# Substitutions in a nanobody against a bacterial anti-sigma factor antagonist

Target, a bacterial anti-sigma factor antagonist: MEHETREVGPVSVVSLRGEVDLEHSPVARDVLLRCVRAGRHLAVDLSGVSYIDSSGIASLVEAFQESRKRGTRFSLAAVSPTAMRVFELARLDRVFTIHDRLEDALADGA

Starting nanobody, numbered sequentially along the chain: QVQLQESGGGLVQAGGSLRLSCAASGNLSSSDVLGWYRQAPGKEREFVAAIILDWFKNYADSVKGRFTISRDNAKNTVYLQMNSLKPEDTAVYYCASIVRDYWGQGTQVTVSS

Co-folded model of the target and the binder:
């Protein structure tokens, strides 16, 4: 799994690429939490994510909860149909703010 | 491989309570997405509740405020506490490891008016 962080105004954009699974989710978790703990709004670009399992979902949930605690925005962008089905099974599609495209997340302020 | 076995179903009067248990055999990760679904006769199976890690809980609107999902990692068990039961809650309740697509056999809950 590869990752990249960039700043767009008050929003940190974290782009993930590859598989977010048991092996890679600790890195994803640390990157996401670092942004949220810095007090920044977070948009997670999932366009390069080919696979996500329960450990990857747990990492997103931890970052989401930390963002809620701090009063910052958290959103996902460009979620694949395969990953969206995983979110839907746990009804997380009604919990996360999910944009079809990253640019929509940035226009919305996260 | 994980096997799931529900227990605690039965017949209860409207307004009553039941506690469902789901014992897992095998290893569950603390990050597993665990949940409960239910299916009434002639209806599609519907989402009831999910728990992630041991603290993030998500509920269907129809049960929010009445049902509580919880988990005991030491006992490898997931619970569904069902309060203020209604006849509409009558269904077979299934425990699941949602992302891994493992399902229990189901336990019948019948709520009489």
């Amino acid at each position: 799994m590869e990752h990249e962080t960039r700043e767009v105004g008050p929003v940190s954009v974290v782009s993930l690429r590859g598989e977010v699974d048991l092996e890679h989710s600790p890195v994803a978790r640390d990157v996401l939490l670092r942004c949220v703990r810095a007090g920044r709004h977070l948009a997670v670009d999932l366009s390069g994510v080919s696979y996500i399992d329960s450990s990857g979902i747990a990492s997103l949930v931890e970052a989401f909860q930390e963002s809620r605690k701090r009063g910052t925005r958290f959103s996902l962008a460009a979620v694949s149909p395969t990953a969206m089905r995983v979110f839907e099974l746990a009804r997380l599609d009604r919990v996360f703010t999910i944009h079809d495209r990253l640019e929509d997340a940035l226009a919305d302020g996260a | 491989q994980v096997q799931l076995q529900e227990s605690g179903g039965g017949l209860v009067q409207a307004g009553g309570s039941l506690r469902l248990s789901c014992a897992a055999s095998g290893n569950l990760s603390s990050s597993d997405v665990l949940g409960w679904y239910r299916q009434a006769p002639g209806k599609e199976r519907e989402f009831v509740a999910a728990i992630i890690l041991d603290w993030f809980k998500n509920y269907a609107d129809s049960v929010k405020g009445r049902f509580t999902i919880s988990r005991d990692n030491a006992k490898n068990t997931v619970y569904l506490q069902m309060n203020s039961l209604k006849p509409e809650d009558t269904a077979v309740y299934y425990c699941a490891s949602i992302v891994r697509d493992y399902w229990g056999q189901g336990t019948q809950v019948t709520v009489s008016s």

All structures and binding changes here are a computational model's predictions, and none was observed experimentally.

## S31->P

For S31->P in CDR1, the model expected binding to fall. The binder's S31 had only grazed target S54, S55 and A58. Proline sat against S54 and S55, and its backbone hydrogen-bonded to S54, but binder L53 lost contact with target E62. The rigid ring may have shifted the binding loops at a cost that outweighed the local gain. The starting design remained the parent.

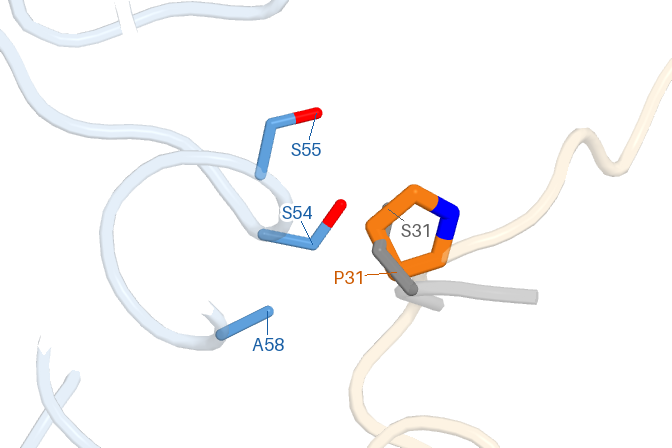
S31->P with target S54, S55 and A58, showing the old side chain in gray, the new one in orange and target residues in blue. In every panel, a dashed line is a polar contact in that particular model; only those that persist from model to model count as bonds in the text.

## D32->G

Once D32->G was made in CDR1, the predicted interaction with the target was undermined. Aspartate and glycine alike only brushed target S54. Binder V33 gained contact with S54, while binder F56 traded target F64 for Q65. Glycine offered no side chain to cover the target and may have loosened the loop. It was not kept.

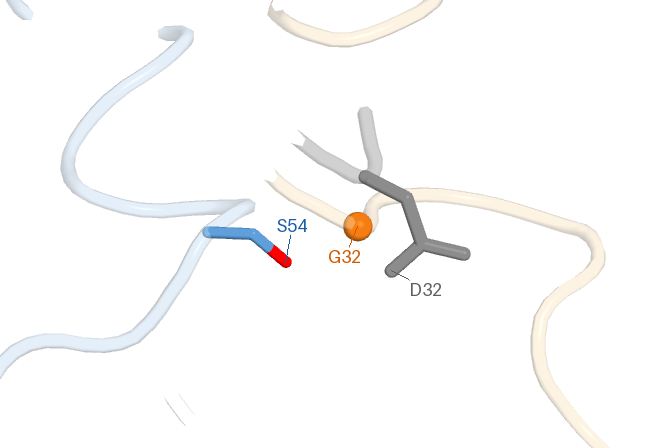
D32->G beside target S54.

## S31->V and F56->V

The computed outcome of S31->V in CDR1 with F56->V in CDR2 was a loss of engagement. V31 reached target L22 and D53, and the backbone of binder residues 31 to 33 formed hydrogen bonds with target S54. However, F56 had covered a hydrophobic patch of target V61, F64, L92 and V95, and the smaller valine retained only V61. Binder I52 also lost target A58, and binder L53 and W55 lost E62.

Uncovering that patch was a plausible cause, though neither substitution was tested alone. Both were dropped.

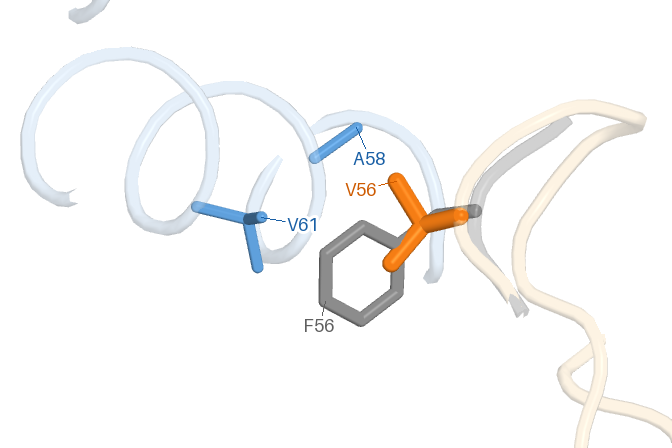
F56->V with target A58 and V61, the old binder superimposed on the new pose.

## D32->M

The D32->M mutant's predicted affinity was about maintained. Where aspartate had hardly met the target, methionine lay against S54 and S55 at the start of a target helix, and its backbone hydrogen-bonded to S54. Binder V33 and A50 also settled against target S54 and A90, respectively. These added contacts brought no clear benefit, and the parent was unchanged.

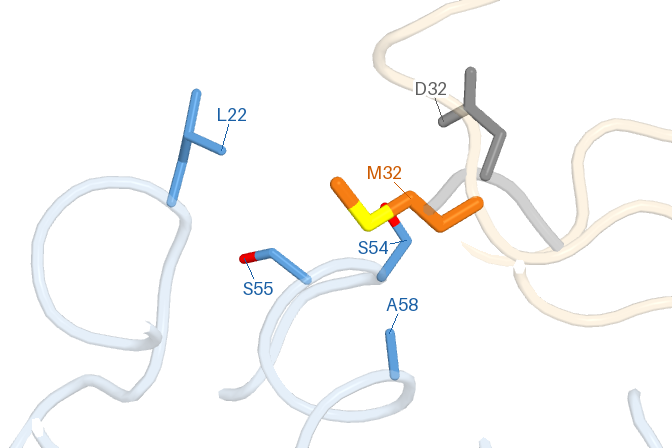
D32->M with target L22, S54, S55 and A58.

## D32->Y and A50->L

For D32->Y in CDR1 with A50->L in CDR2, the model expected binding to rise. Y32 made the same backbone hydrogen bond as methionine, but its ring covered target A58 as well as S54 and S55. Binder A50 had scarcely reached target A90, whereas leucine contacted both A90 and R91. In CDR1, S30 gained contact with target L22 and a backbone hydrogen bond to S54, and V33 also met S54.

In exchange, binder Y37 and N58 lost hydrogen bonds to the target backbone at L89 and A90, respectively, and binder F47 left A90. Larger side chains covering small target residues probably outweighed those losses, although the credit could not be divided between the substitutions. This double mutant became the parent.

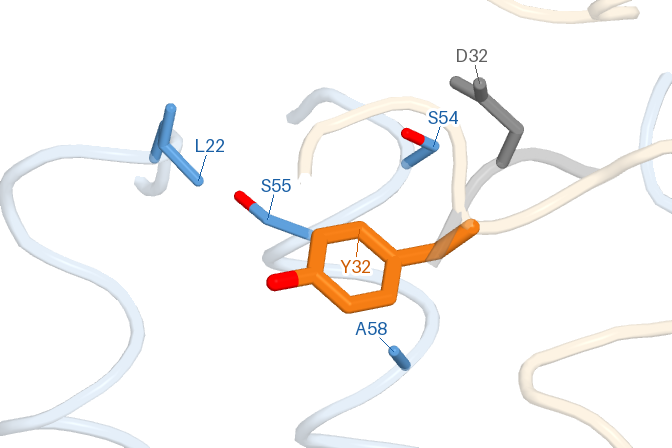
D32->Y with target L22, S54, S55 and A58.

## V33->I

Once V33->I was made in CDR1, the modelled interaction was weakened. Valine had bridged target S54, I57 and A90, spanning two helices. Isoleucine kept S54 and I57 but lost A90 despite being larger, which suggested a snug site with little room for another methylene group. V33 was retained.

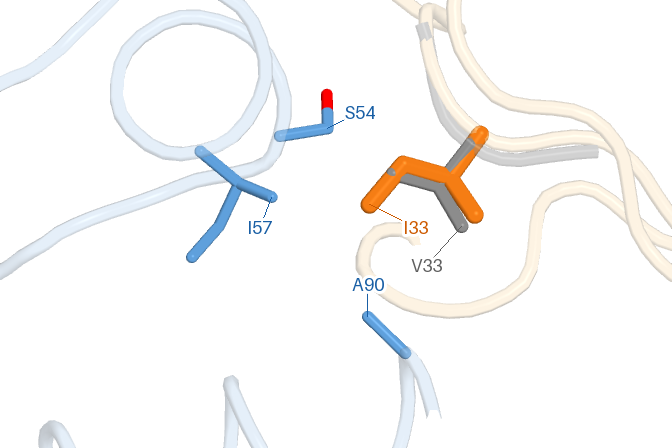
V33->I with target S54, I57 and A90.

## I52->V

The predicted outcome of I52->V in CDR2 was essentially no change in engagement. The binder's isoleucine had touched target A58, V61 and L92, and the shorter valine no longer reached L92. Binder L50 took up that contact, and framework Y37 regained its hold on target L89, including the hydrogen bond. Meanwhile, binder V33 lost target A90, L50 lost R91, and V99 lost V86. The gains and losses apparently balanced, and the parent kept I52.

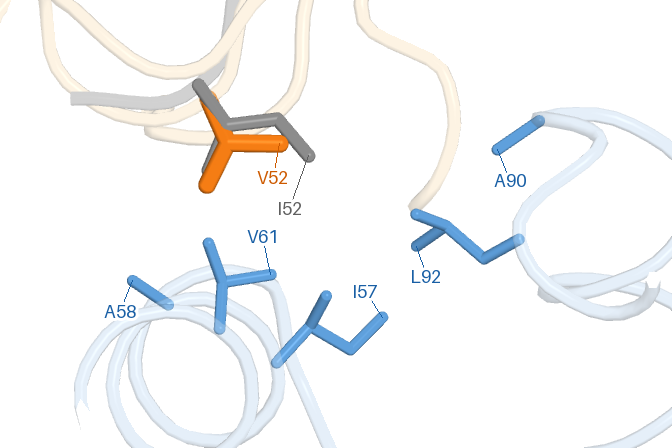
I52->V with target I57, A58, V61, A90 and L92.

## L50->P

The L50->P mutant's predicted affinity decreased sharply. Leucine had rested against target A90 and R91, but with proline the model could not place the binder reliably, so there were no new contacts to interpret. Position 50 lies in the strand leading into the CDR2 loop, where proline's restricted backbone and missing amide hydrogen could have disturbed the fold. The mutant was discarded.

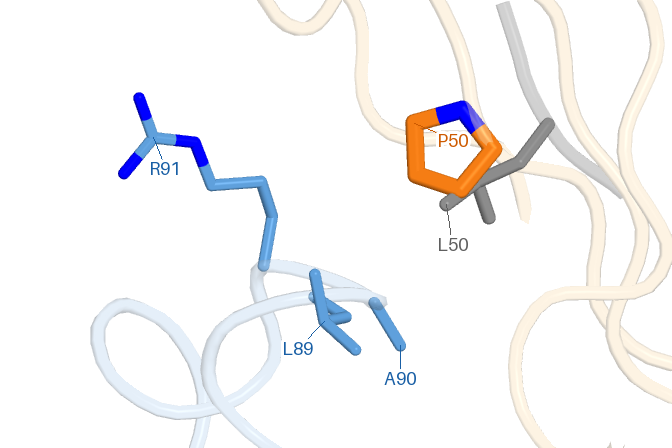
L50->P with target L89, A90 and R91.

## L50->A and L53->E

For L50->A with L53->E, both in CDR2, the model expected binding to fall steeply. Back at alanine, position 50 kept target A90 but lost R91, and the original interactions of binder Y37, F47 and N58 with target L89 and A90 returned. Binder S30, V33 and F56 lost target L22, A90 and L92, respectively.

Binder L53 had lain against target A58 and E62. Glutamate still touched A58 but brought a negative charge close to E62. Repulsion probably contributed, as may the loss of leucine's nonpolar surface, but the simultaneous change at position 50 prevented a firm attribution. Neither substitution was kept.

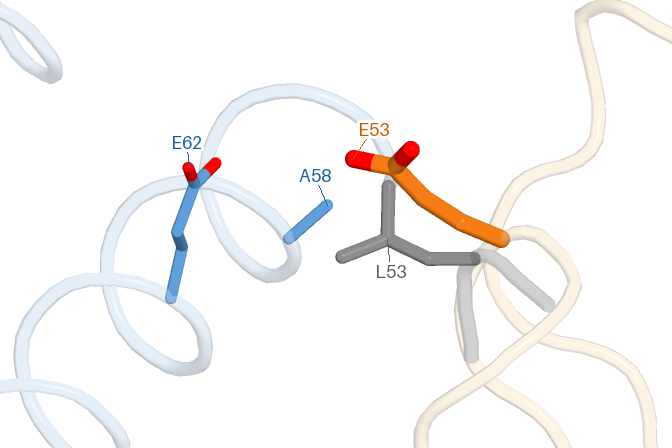
L53->E with target A58 and E62.

## Y32->F

Once Y32->F was made in CDR1, the predicted interaction was preserved much as in the parent. Phenylalanine kept tyrosine's contacts with target S54, S55 and A58 and the backbone hydrogen bond to S54, and it also touched L22. The hydroxyl therefore seemed dispensable, with the ring supplying the useful surface. Y32 stayed in the parent.

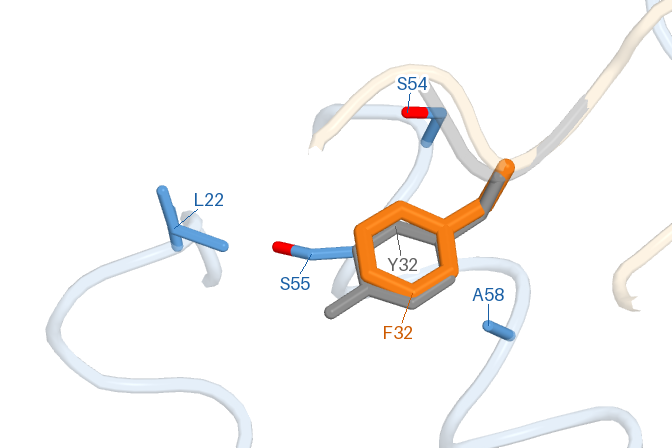
Y32->F with target L22, S54, S55 and A58.

## L53->Q

The computed outcome of L53->Q in CDR2 was a large loss of engagement. Leucine's contacts with target A58 and E62 gave way to a complex too uncertain to interpret. Glutamine is uncharged, so repulsion could not explain this result. Taken with the glutamate mutant, it suggested that this position needed a nonpolar side chain against A58 and the aliphatic part of E62. L53 was retained.

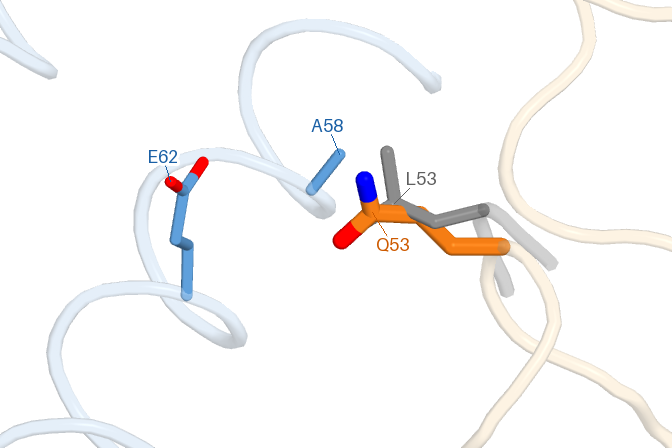
L53->Q with target A58 and E62.

## V99->I

The V99->I mutant's predicted affinity increased. In the parent, this CDR3 valine had touched target D53, S54 and V86. Isoleucine kept S54 and V86 and no longer touched D53. It may have filled the space between the two helices more fully, though the contacts alone did not explain the gain. This mutant became the parent.

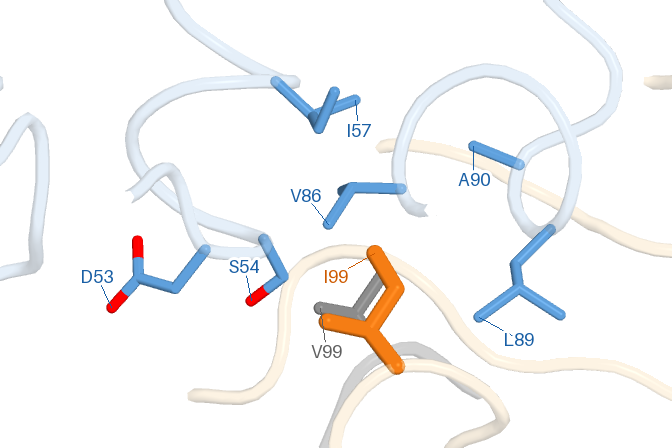
V99->I with target D53, S54, I57, V86, L89 and A90.

## Y32->Q and I98->W

For Y32->Q in CDR1 with I98->W in CDR3, the model expected binding to fall sharply. Y32 had covered target S54, S55 and A58, and I98 had leaned on target L89, but the mutant yielded no dependable binding arrangement. Loss of the aromatic ring, crowding by tryptophan, or both could have been responsible. The pair was dropped.

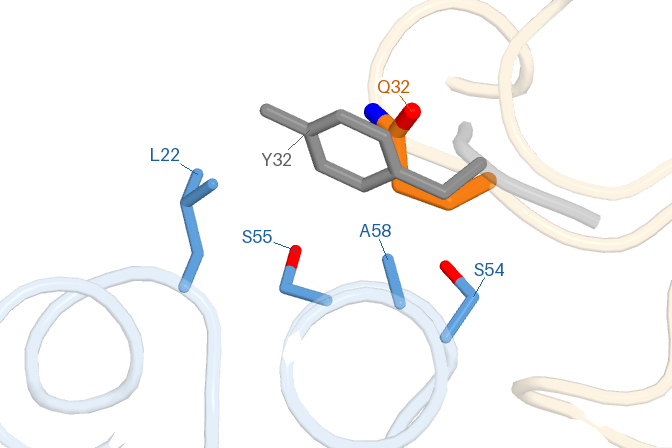
Y32->Q with target L22, S54, S55 and A58.

## K57->P

Once K57->P was made in CDR2, the predicted interaction was strengthened. Neither lysine nor proline made a persistent contact with the target. Nearby, binder W55 gained contact with target E62, while binder F56 lost L92 and V95. These shifts did not clearly account for the gain, but proline may have acted indirectly by stiffening the loop in a favorable shape. The substitution was carried into the new parent.

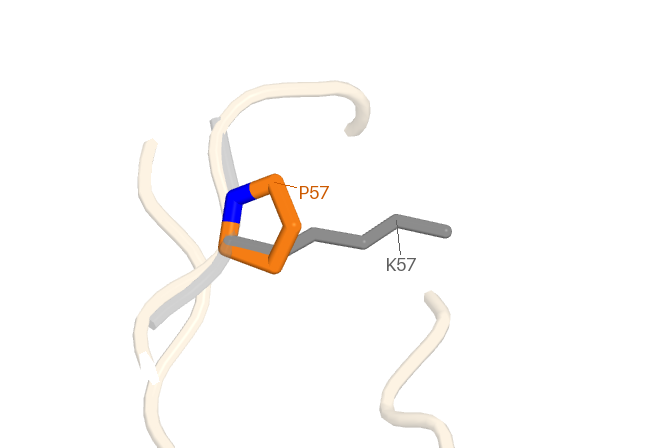
K57->P, with no target residue near enough to be drawn.

## I99->Y

The modelled outcome of I99->Y in CDR3 was a large loss of engagement. Tyrosine kept isoleucine's contact with target V86 and formed a hydrogen bond to the backbone of target I52, but it lost S54. A site that accommodated valine and favored isoleucine probably had no room for a long, rigid ring, and the new hydrogen bond did not compensate. I99 was retained.

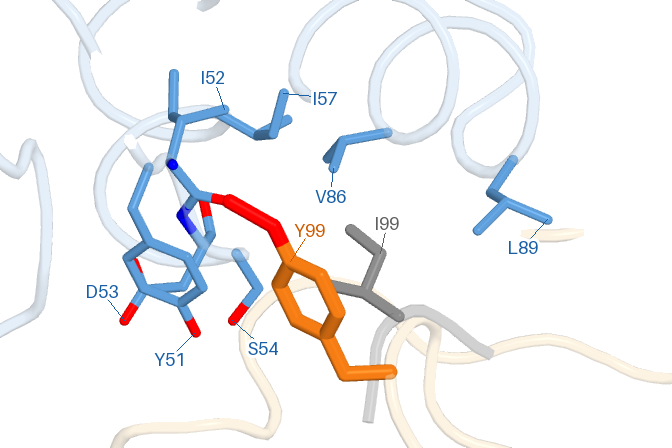
I99->Y with target Y51, I52, D53, S54, I57, V86 and L89.

## S29->G

The S29->G mutant's predicted affinity was roughly maintained. This CDR1 serine had touched L22 in a target loop, whereas glycine made no lasting contact. That peripheral interaction appeared to contribute little, and the parent was left as it was.

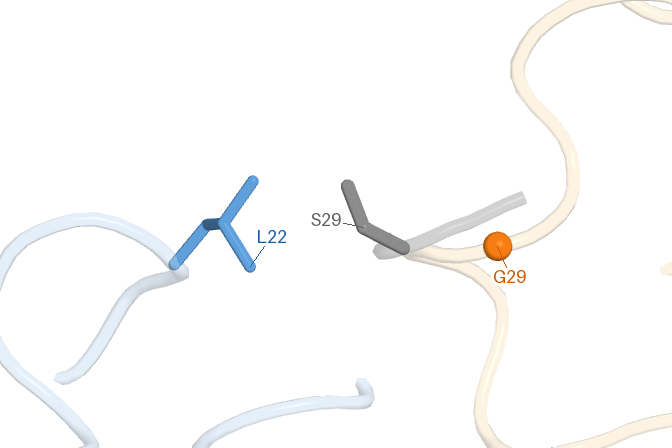
S29->G beside target L22.

## S30->R

For S30->R in CDR1, the model expected binding to hold about level. The backbone of binder S30 had hydrogen-bonded to target S54, while arginine did not engage the target consistently. The bond seemed expendable, perhaps because binder Y32 also anchored the loop at S54. The substitution was not adopted.

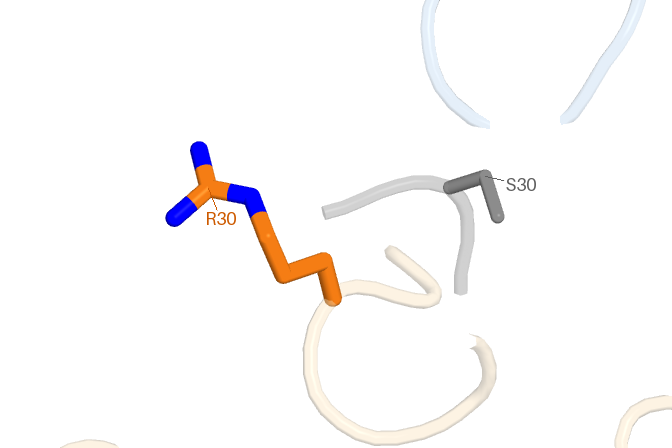
S30->R, with the old binder superimposed on the new pose and no target residue near enough to be drawn.

## The final design

The best design carried D32->Y, A50->L, K57->P and V99->I. It was predicted to bind far better than the starting nanobody, and its interface was modelled with confidence.

Final sequence: QVQLQESGGGLVQAGGSLRLSCAASGNLSSSYVLGWYRQAPGKEREFVALIILDWFPNYADSVKGRFTISRDNAKNTVYLQMNSLKPEDTAVYYCASIIRDYWGQGTQVTVSS

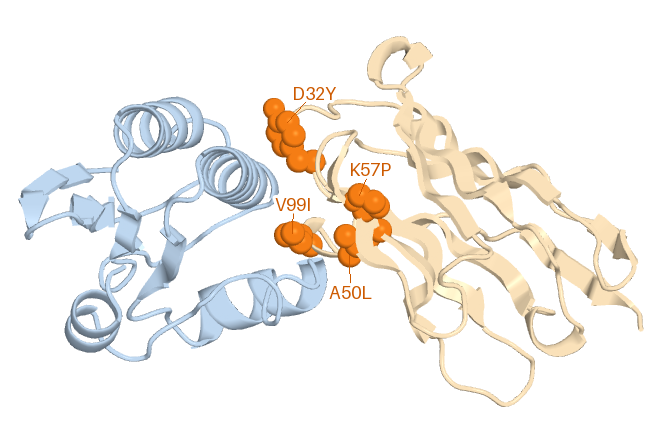
The final complex, with the target in pale blue, the binder in pale orange and side chains that differ from the start as orange spheres.

## What the predictions favored against this target

The predictions favored mostly nonpolar coverage of the target helix running from S54 to Q65 and of the neighboring stretch from V86 to L92. In CDR1, they favored an aromatic ring at binder position 32, tyrosine or phenylalanine, over target S54, S55 and A58, with a backbone hydrogen bond to S54. Valine suited position 33, while positions 29 and 30 tolerated the changes tried.

In CDR2, the favored design placed L50 against target A90 and R91, with binder F47 and N58 also meeting R91. Either isoleucine or valine served at position 52 against target V61, and position 53 called for nonpolar leucine against A58 and E62. Binder W55 covered target V61, E62 and Q65, and F56 covered V61 and F64, although neither was varied alone. Proline at position 57 helped without a steady contact of its own. In CDR3, I98 met target L89, and isoleucine was the best residue tried at position 99, between target S54 and V86.

The predictions disfavored a polar or acidic residue at binder position 53, proline at 31 or 50, glycine at 32, and extra bulk in the form of I33 or Y99. Valine at 31 and 56, glutamine at 32 and tryptophan at 98 were suspect, but appeared only in double mutants. Added hydrogen bonds did not by themselves improve predicted binding, which appeared to depend more on nonpolar side chains of the right size.